# Refining a nanobody against a helix-turn-helix protein

The starting design was a 118-residue nanobody, modelled against a largely helical surface of a helix-turn-helix protein from Actinomycetes.

Target sequence: MVRQPLTPEQIEAGRRLGVRLRLARAGRDLAEVAHAAGISPETLRKIETGRLPSPGFGTIVCLGEALGVPVQELAATWRGGDLPLEAVS

Starting nanobody: QLQLVESGGGLVQAGGSLRLSCTASGSSLSMGWFRQGPGKEREFVASIITIDGSTYYADSVKGRFTISRDNAKNTLYLQMNSLKSEDTAVYYCAALSVTSGGDLELHWGKGTRVTVSS

Predicted starting complex, target first:
Amino acid sequence: MVRQPLTPEQIEAGRRLGVRLRLARAGRDLAEVAHAAGISPETLRKIETGRLPSPGFGTIVCLGEALGVPVQELAATWRGGDLPLEAVS
Amino acid sequence: QLQLVESGGGLVQAGGSLRLSCTASGSSLSMGWFRQGPGKEREFVASIITIDGSTYYADSVKGRFTISRDNAKNTLYLQMNSLKSEDTAVYYCAALSVTSGGDLELHWGKGTRVTVSS
């Protein structure tokens, strides 16, 4: 099976997503949240640390539900957020 | 060992403004504010990612609160405008660091109390 390497943009997206999810998990145990989202603790650890930068959509939905974060916010985080571009016209 | 010191809490009238500060003893990947109201669980308020400055807000505070960071001073701010009685809580500064094993570790401040009177 042939796979394309991740772009620098996808790697950064994964790090933003991971940081946002880790902050949302706050003081909750990693294994507890992973179980609530239906994934292994190791999978959640990889997501949080950016080692799995493009998790499956079902995983994102379940994490959003487990952590109380809307899926659209997680998607915006992955894309680069809603940071305004300077309007120079 | 990352230390976080909050300040700026107090008593304020509804509709008023307050600015919270949090000084960190070291660098972090992200910082944010959480709050815990009477009889409630601690909840997310706002966060900022250090590298690119991306900000995120809870729906309940969007348009009223602004998170910002002074990178030179390692200081996080929360400008709170149009305060409501529902904003009464202990506000906690939080920061994410990377452990030597590559995991993310969340650090908490002691909290600063904000009381909004009607």

Positions are numbered sequentially along each chain, not by an antibody scheme, and every swap was made in the binder. All structures and binding effects described here were computed rather than measured.

The site combined a nonpolar patch, target V19, L23 and A26, with several arginines. Binder L29, I49 and L96 met V19, while binder F34, L106 and W108 gathered around A26. Binder F44 and Y56 leaned on target R20. Binder L104 lay against target R22 and made a backbone hydrogen bond to it, and binder D103 formed a salt bridge with target R45.

1. The design with L to A at position 96 and L to F at position 104 behaved, in prediction, as a much poorer binder than the start. Both leucines had rested against target R22, and L96 also against V19. Alanine shortens a side chain and phenylalanine adds a rigid ring, so either could have spoiled the fit, but the binder could not be placed reliably.

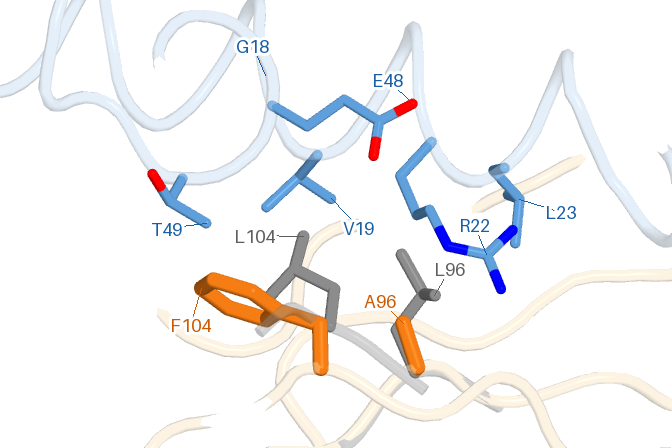
L to A at position 96 and L to F at position 104, laid onto the earlier pose near target V19 and R22, with old side chains gray, new ones orange and target residues blue. Dashes in these pictures mark polar contacts in a single prediction; the text counts only contacts that most of the models share.

2. When S to F at position 30 and L to F at position 104 were introduced into the running best, predicted binding was greatly weakened. Binder S30 had only grazed target V19 and L23. No dependable arrangement emerged, so crowding there or beside target R22 is only an inference.

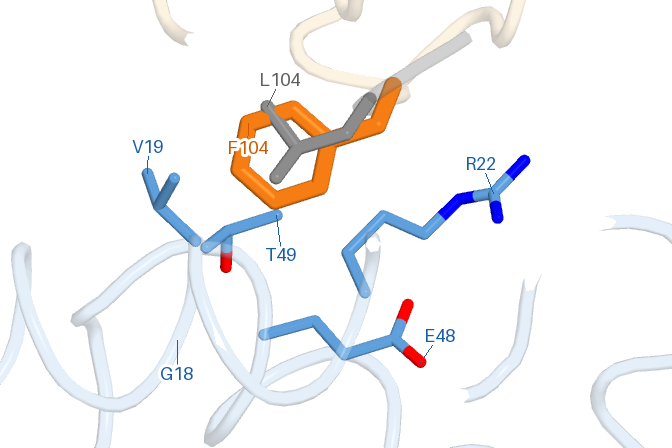
L to F at position 104, laid onto the earlier pose near target V19, R22 and E48.

3. With I to V at position 49 and L to F at position 104, the modelled association was far weaker than in the running best. Binder I49 had touched target R16 and V19, and the new contacts were uncertain. Phenylalanine at 104 was common to all three losses, although never tested alone.

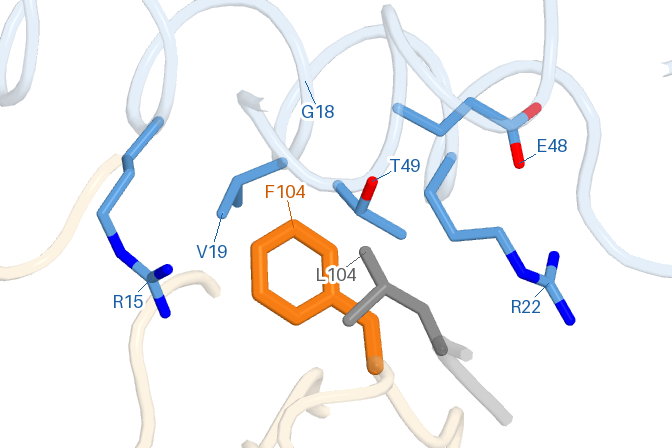
L to F at position 104, with target V19, R22 and E48.

4. Introduced into the running best, S to V at position 30 and G to Q at position 102 produced a predicted loss in binding. The serine had brushed target V19 and L23, and the glycine target T49 and R51. Added bulk or lost loop flexibility may have mattered, but no trustworthy pose showed which.

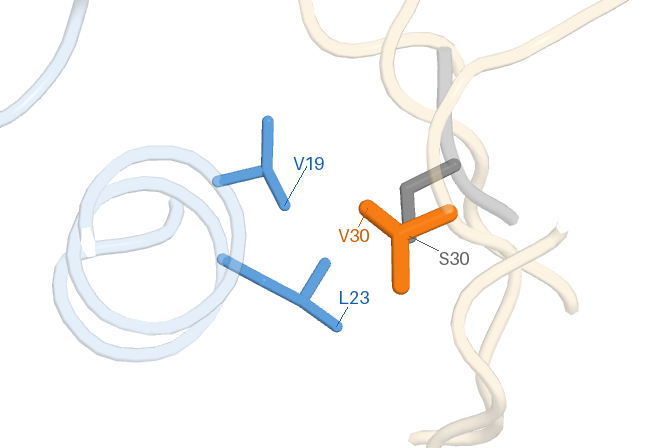
S to V at position 30, with target V19 and L23.

5. After L to A at position 96 and L to T at position 106, the binder was expected to bind far more loosely. Its L96 had covered target V19 and R22, and its L106 target A26. The new placement was unresolved, but both swaps removed nonpolar surface that the patch probably needed.

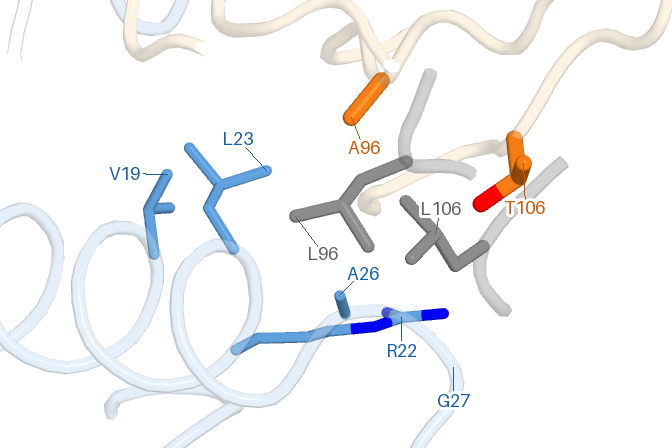
L to A at position 96 and L to T at position 106, with target V19, R22 and A26.

6. The prediction for S to T at position 28 and L to V at position 96 was better binding. Neither residue at 28 made steady contact. Binder V96 kept target V19 and R22 and added L23, while target V19 gained binder L104 and lost binder I49. A compact, branched side chain may have seated the patch better, though the swaps were not separated. This design became the running best.

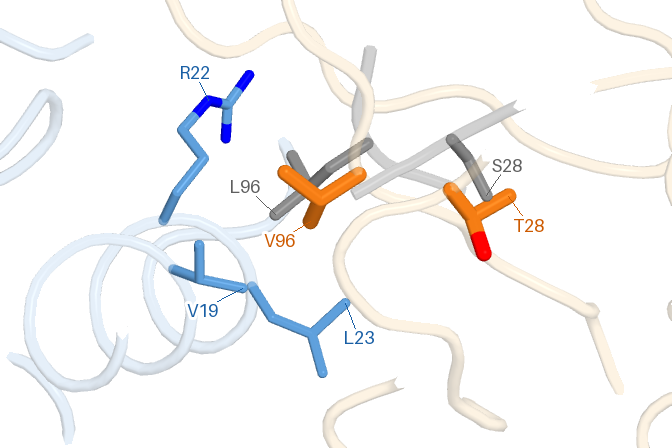
S to T at position 28 and L to V at position 96, with target V19, R22 and L23.

7. The design with L to I at both positions 104 and 106 behaved as a severely compromised binder in the model. Binder I104 kept the backbone hydrogen bond to target R22 but exchanged target V19 and E48 for T49. Binder I106 met target R22 instead of L23 and A26, and binder Y56 lost target E73. Moving a methyl branch at each position apparently drew both side chains off the nonpolar patch.

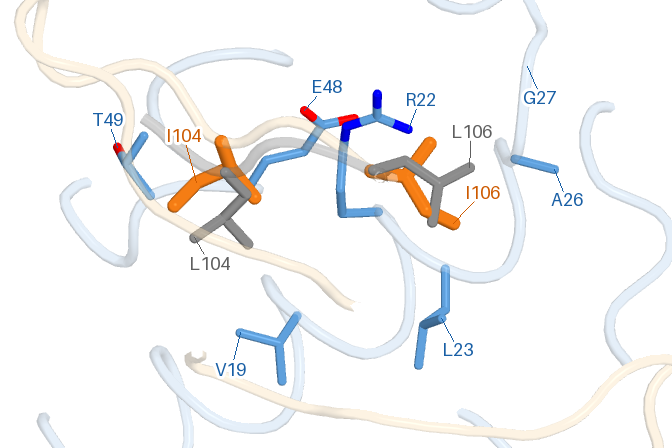
L to I at positions 104 and 106, with target V19, R22, L23 and A26.

8. When D to S at position 103 and L to V at position 106 were introduced, computed binding fell sharply. Serine lacks the charge that had paired with target R45, and valine is shorter than the leucine that had reached target L23 and A26. Without a reliable structure, either remained a plausible cause.

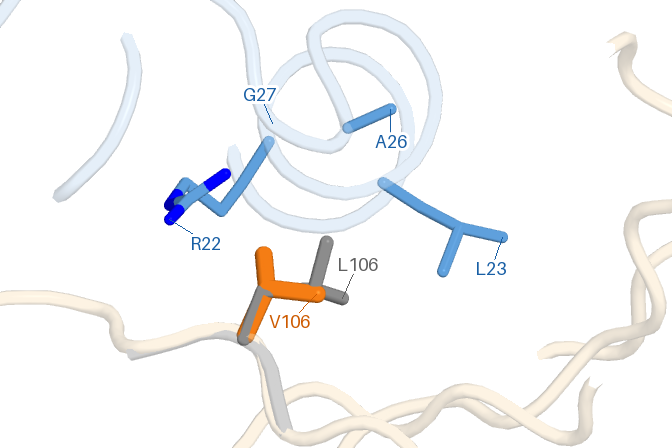
L to V at position 106, laid onto the earlier pose near target L23 and A26.

9. With S to F at position 30 and S to W at position 47, the predicted hold on the target was much weaker than in the running best. Both serines had sat by target L23, with binder S47 in firmer contact. Two large rings probably overfilled that space, although their positions could not be established.

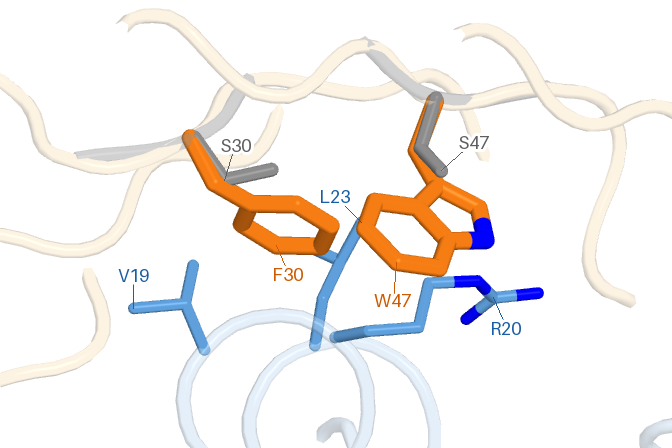
S to F at position 30 and S to W at position 47, laid onto the earlier pose near target V19, R20 and L23.

10. Introduced into the running best, I to L at both positions 49 and 51 produced a gain in predicted binding. Binder L49 kept target R16 and recovered V19. Position 51, previously without steady contact, now lightly touched target E12 and R16. Leucine branches farther from the backbone, which may have improved the reach to the target. Both swaps were carried forward.

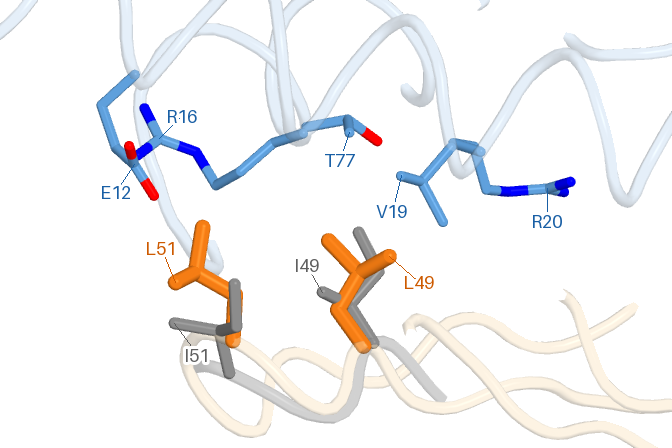
I to L at positions 49 and 51, with target E12, R16 and V19.

11. After L to T at position 51 and L to G at position 106, much looser binding was expected. Binder L51 had only skimmed target E12 and R16, whereas binder L106 had lain against target L23 and A26. Removing the latter side chain seems the likelier cause, but the complex was too uncertain to confirm it.

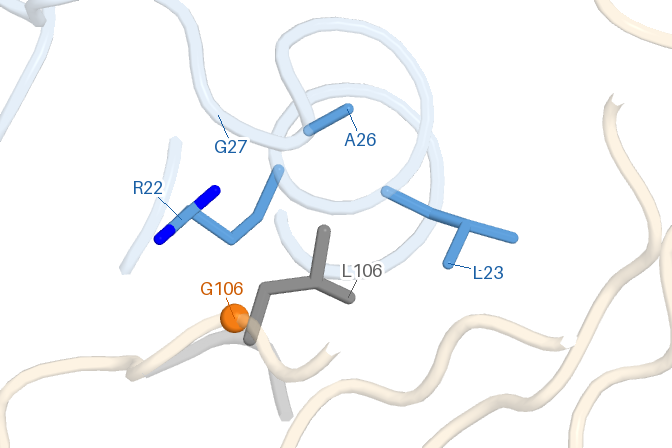
L to G at position 106, with target R22, L23 and A26.

12. For S to V at position 30 and L to W at position 104, the prediction was far worse binding. Binder S30 had made only marginal contact, but L104 had fitted among target V19, R22 and E48. Tryptophan was perhaps too large for that niche, though no convincing pose was found.

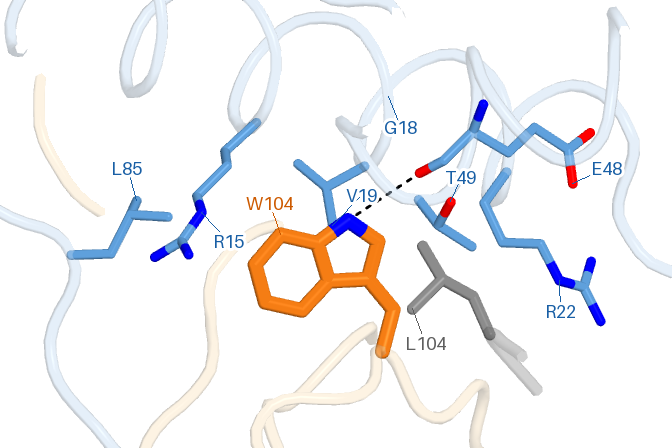
L to W at position 104, with target V19, R22 and E48.

13. The design with S to A at position 30 and L to I at position 104 behaved as a poorer binder in the model. Binder A30 settled against target L23, but I104 again traded target V19 and E48 for T49. Binder F44 lost target L23, and binder L49 lost target V19. The repeated shift suggested that shape mattered at 104, even at equal size.

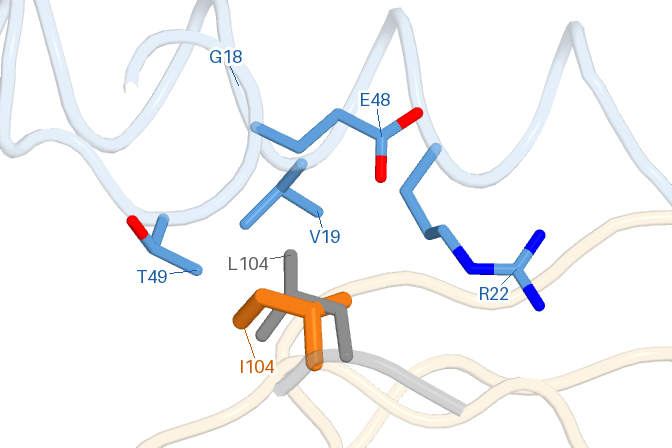
L to I at position 104, with target V19, R22, E48 and T49.

14. When D to Y at position 52 and G to W at position 101 were introduced, predicted binding was greatly weakened. Binder D52 had formed a salt bridge with target R16, which neutral tyrosine cannot replace. Tryptophan added bulk where glycine had just reached target R45. The resulting contacts could not be assigned.

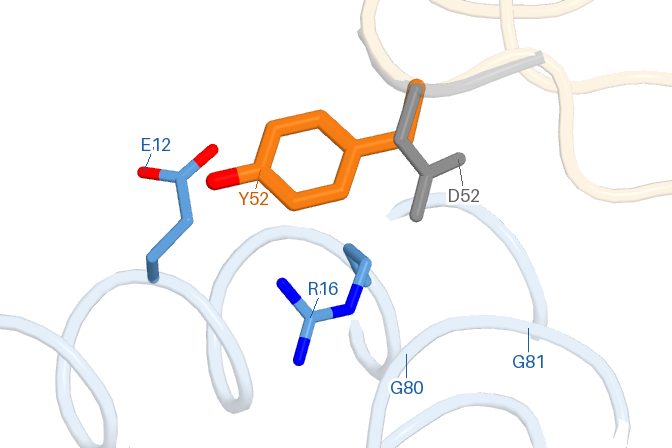
D to Y at position 52, laid onto the earlier pose near target E12 and R16.

15. With T to V at position 50 and G to D at position 101, the modelled association was stronger than in the running best. Position 50 made no steady contact before or after, and 101 gave up its faint touch on target R45, so the contacts did not explain the gain. Both swaps were kept.

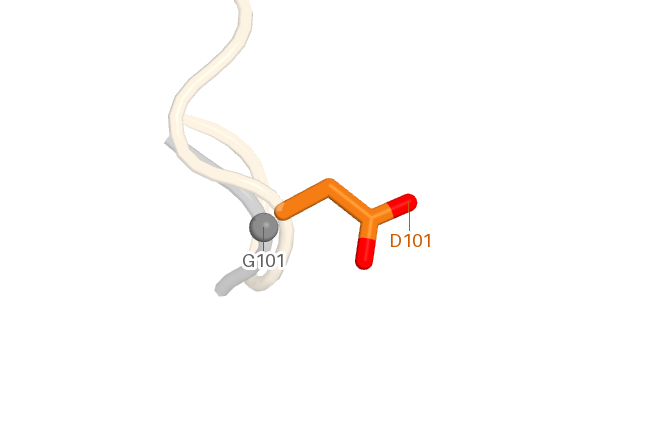
G to D at position 101, with no target residue near enough to be drawn.

16. Introduced into the running best, V to E at position 98 and L to I at position 106 produced a predicted gain in binding. Neither residue at 98 held a steady contact. Binder L106 had by now rested only on target A26, whereas I106 spanned target R22, L23 and A26. This wider coverage may have helped, and it suggested that the loss in design 7 depended on I104 or other surrounding differences. Both swaps were kept.

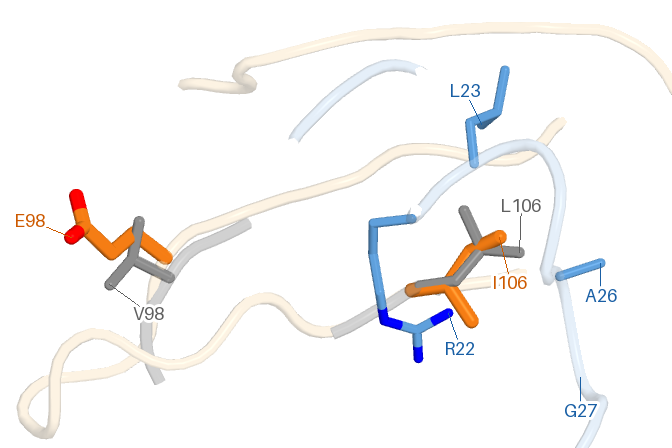
V to E at position 98 and L to I at position 106, with target R22, L23 and A26.

Design 16 was the best overall, with a confidently modelled interface and far better predicted binding than the start. Its new residues were T28, L49, V50, L51, V96, E98, D101 and I106.

Final nanobody: QLQLVESGGGLVQAGGSLRLSCTASGSTLSMGWFRQGPGKEREFVASILVLDGSTYYADSVKGRFTISRDNAKNTLYLQMNSLKSEDTAVYYCAAVSETSDGDLEIHWGKGTRVTVSS

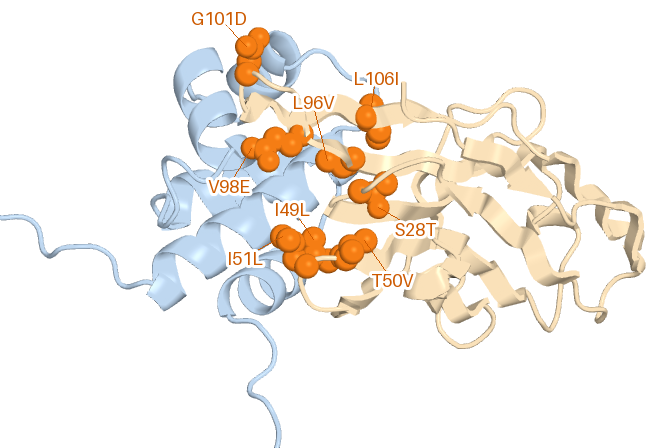
The whole final complex, with the target pale blue, the binder pale orange and the side chains that differ from the start as orange spheres.

Against this target, the predictions favored covering V19, L23, A26 and the neighboring arginines with medium-sized aliphatic side chains: leucine at binder positions 49, 51 and 104, valine at 96 and, with L104 retained, isoleucine at 106. Arginine can accept such partners because its charged tip sits on a hydrocarbon stem. Binder L29, F34 and W108 completed the nonpolar cover. The favored polar links were the salt bridge from binder D52 to target R16, the backbone hydrogen bond from binder L104 to target R22, and a hydrogen bond from binder Y56 to target T77.

The predictions disfavored designs that replaced binder L104 with an aromatic residue or isoleucine, enlarged S30 or S47, cut position 96 to alanine, shortened 106, or removed the aspartate at 52 or 103. Because every swap came paired with another, these preferences are inferred from combinations.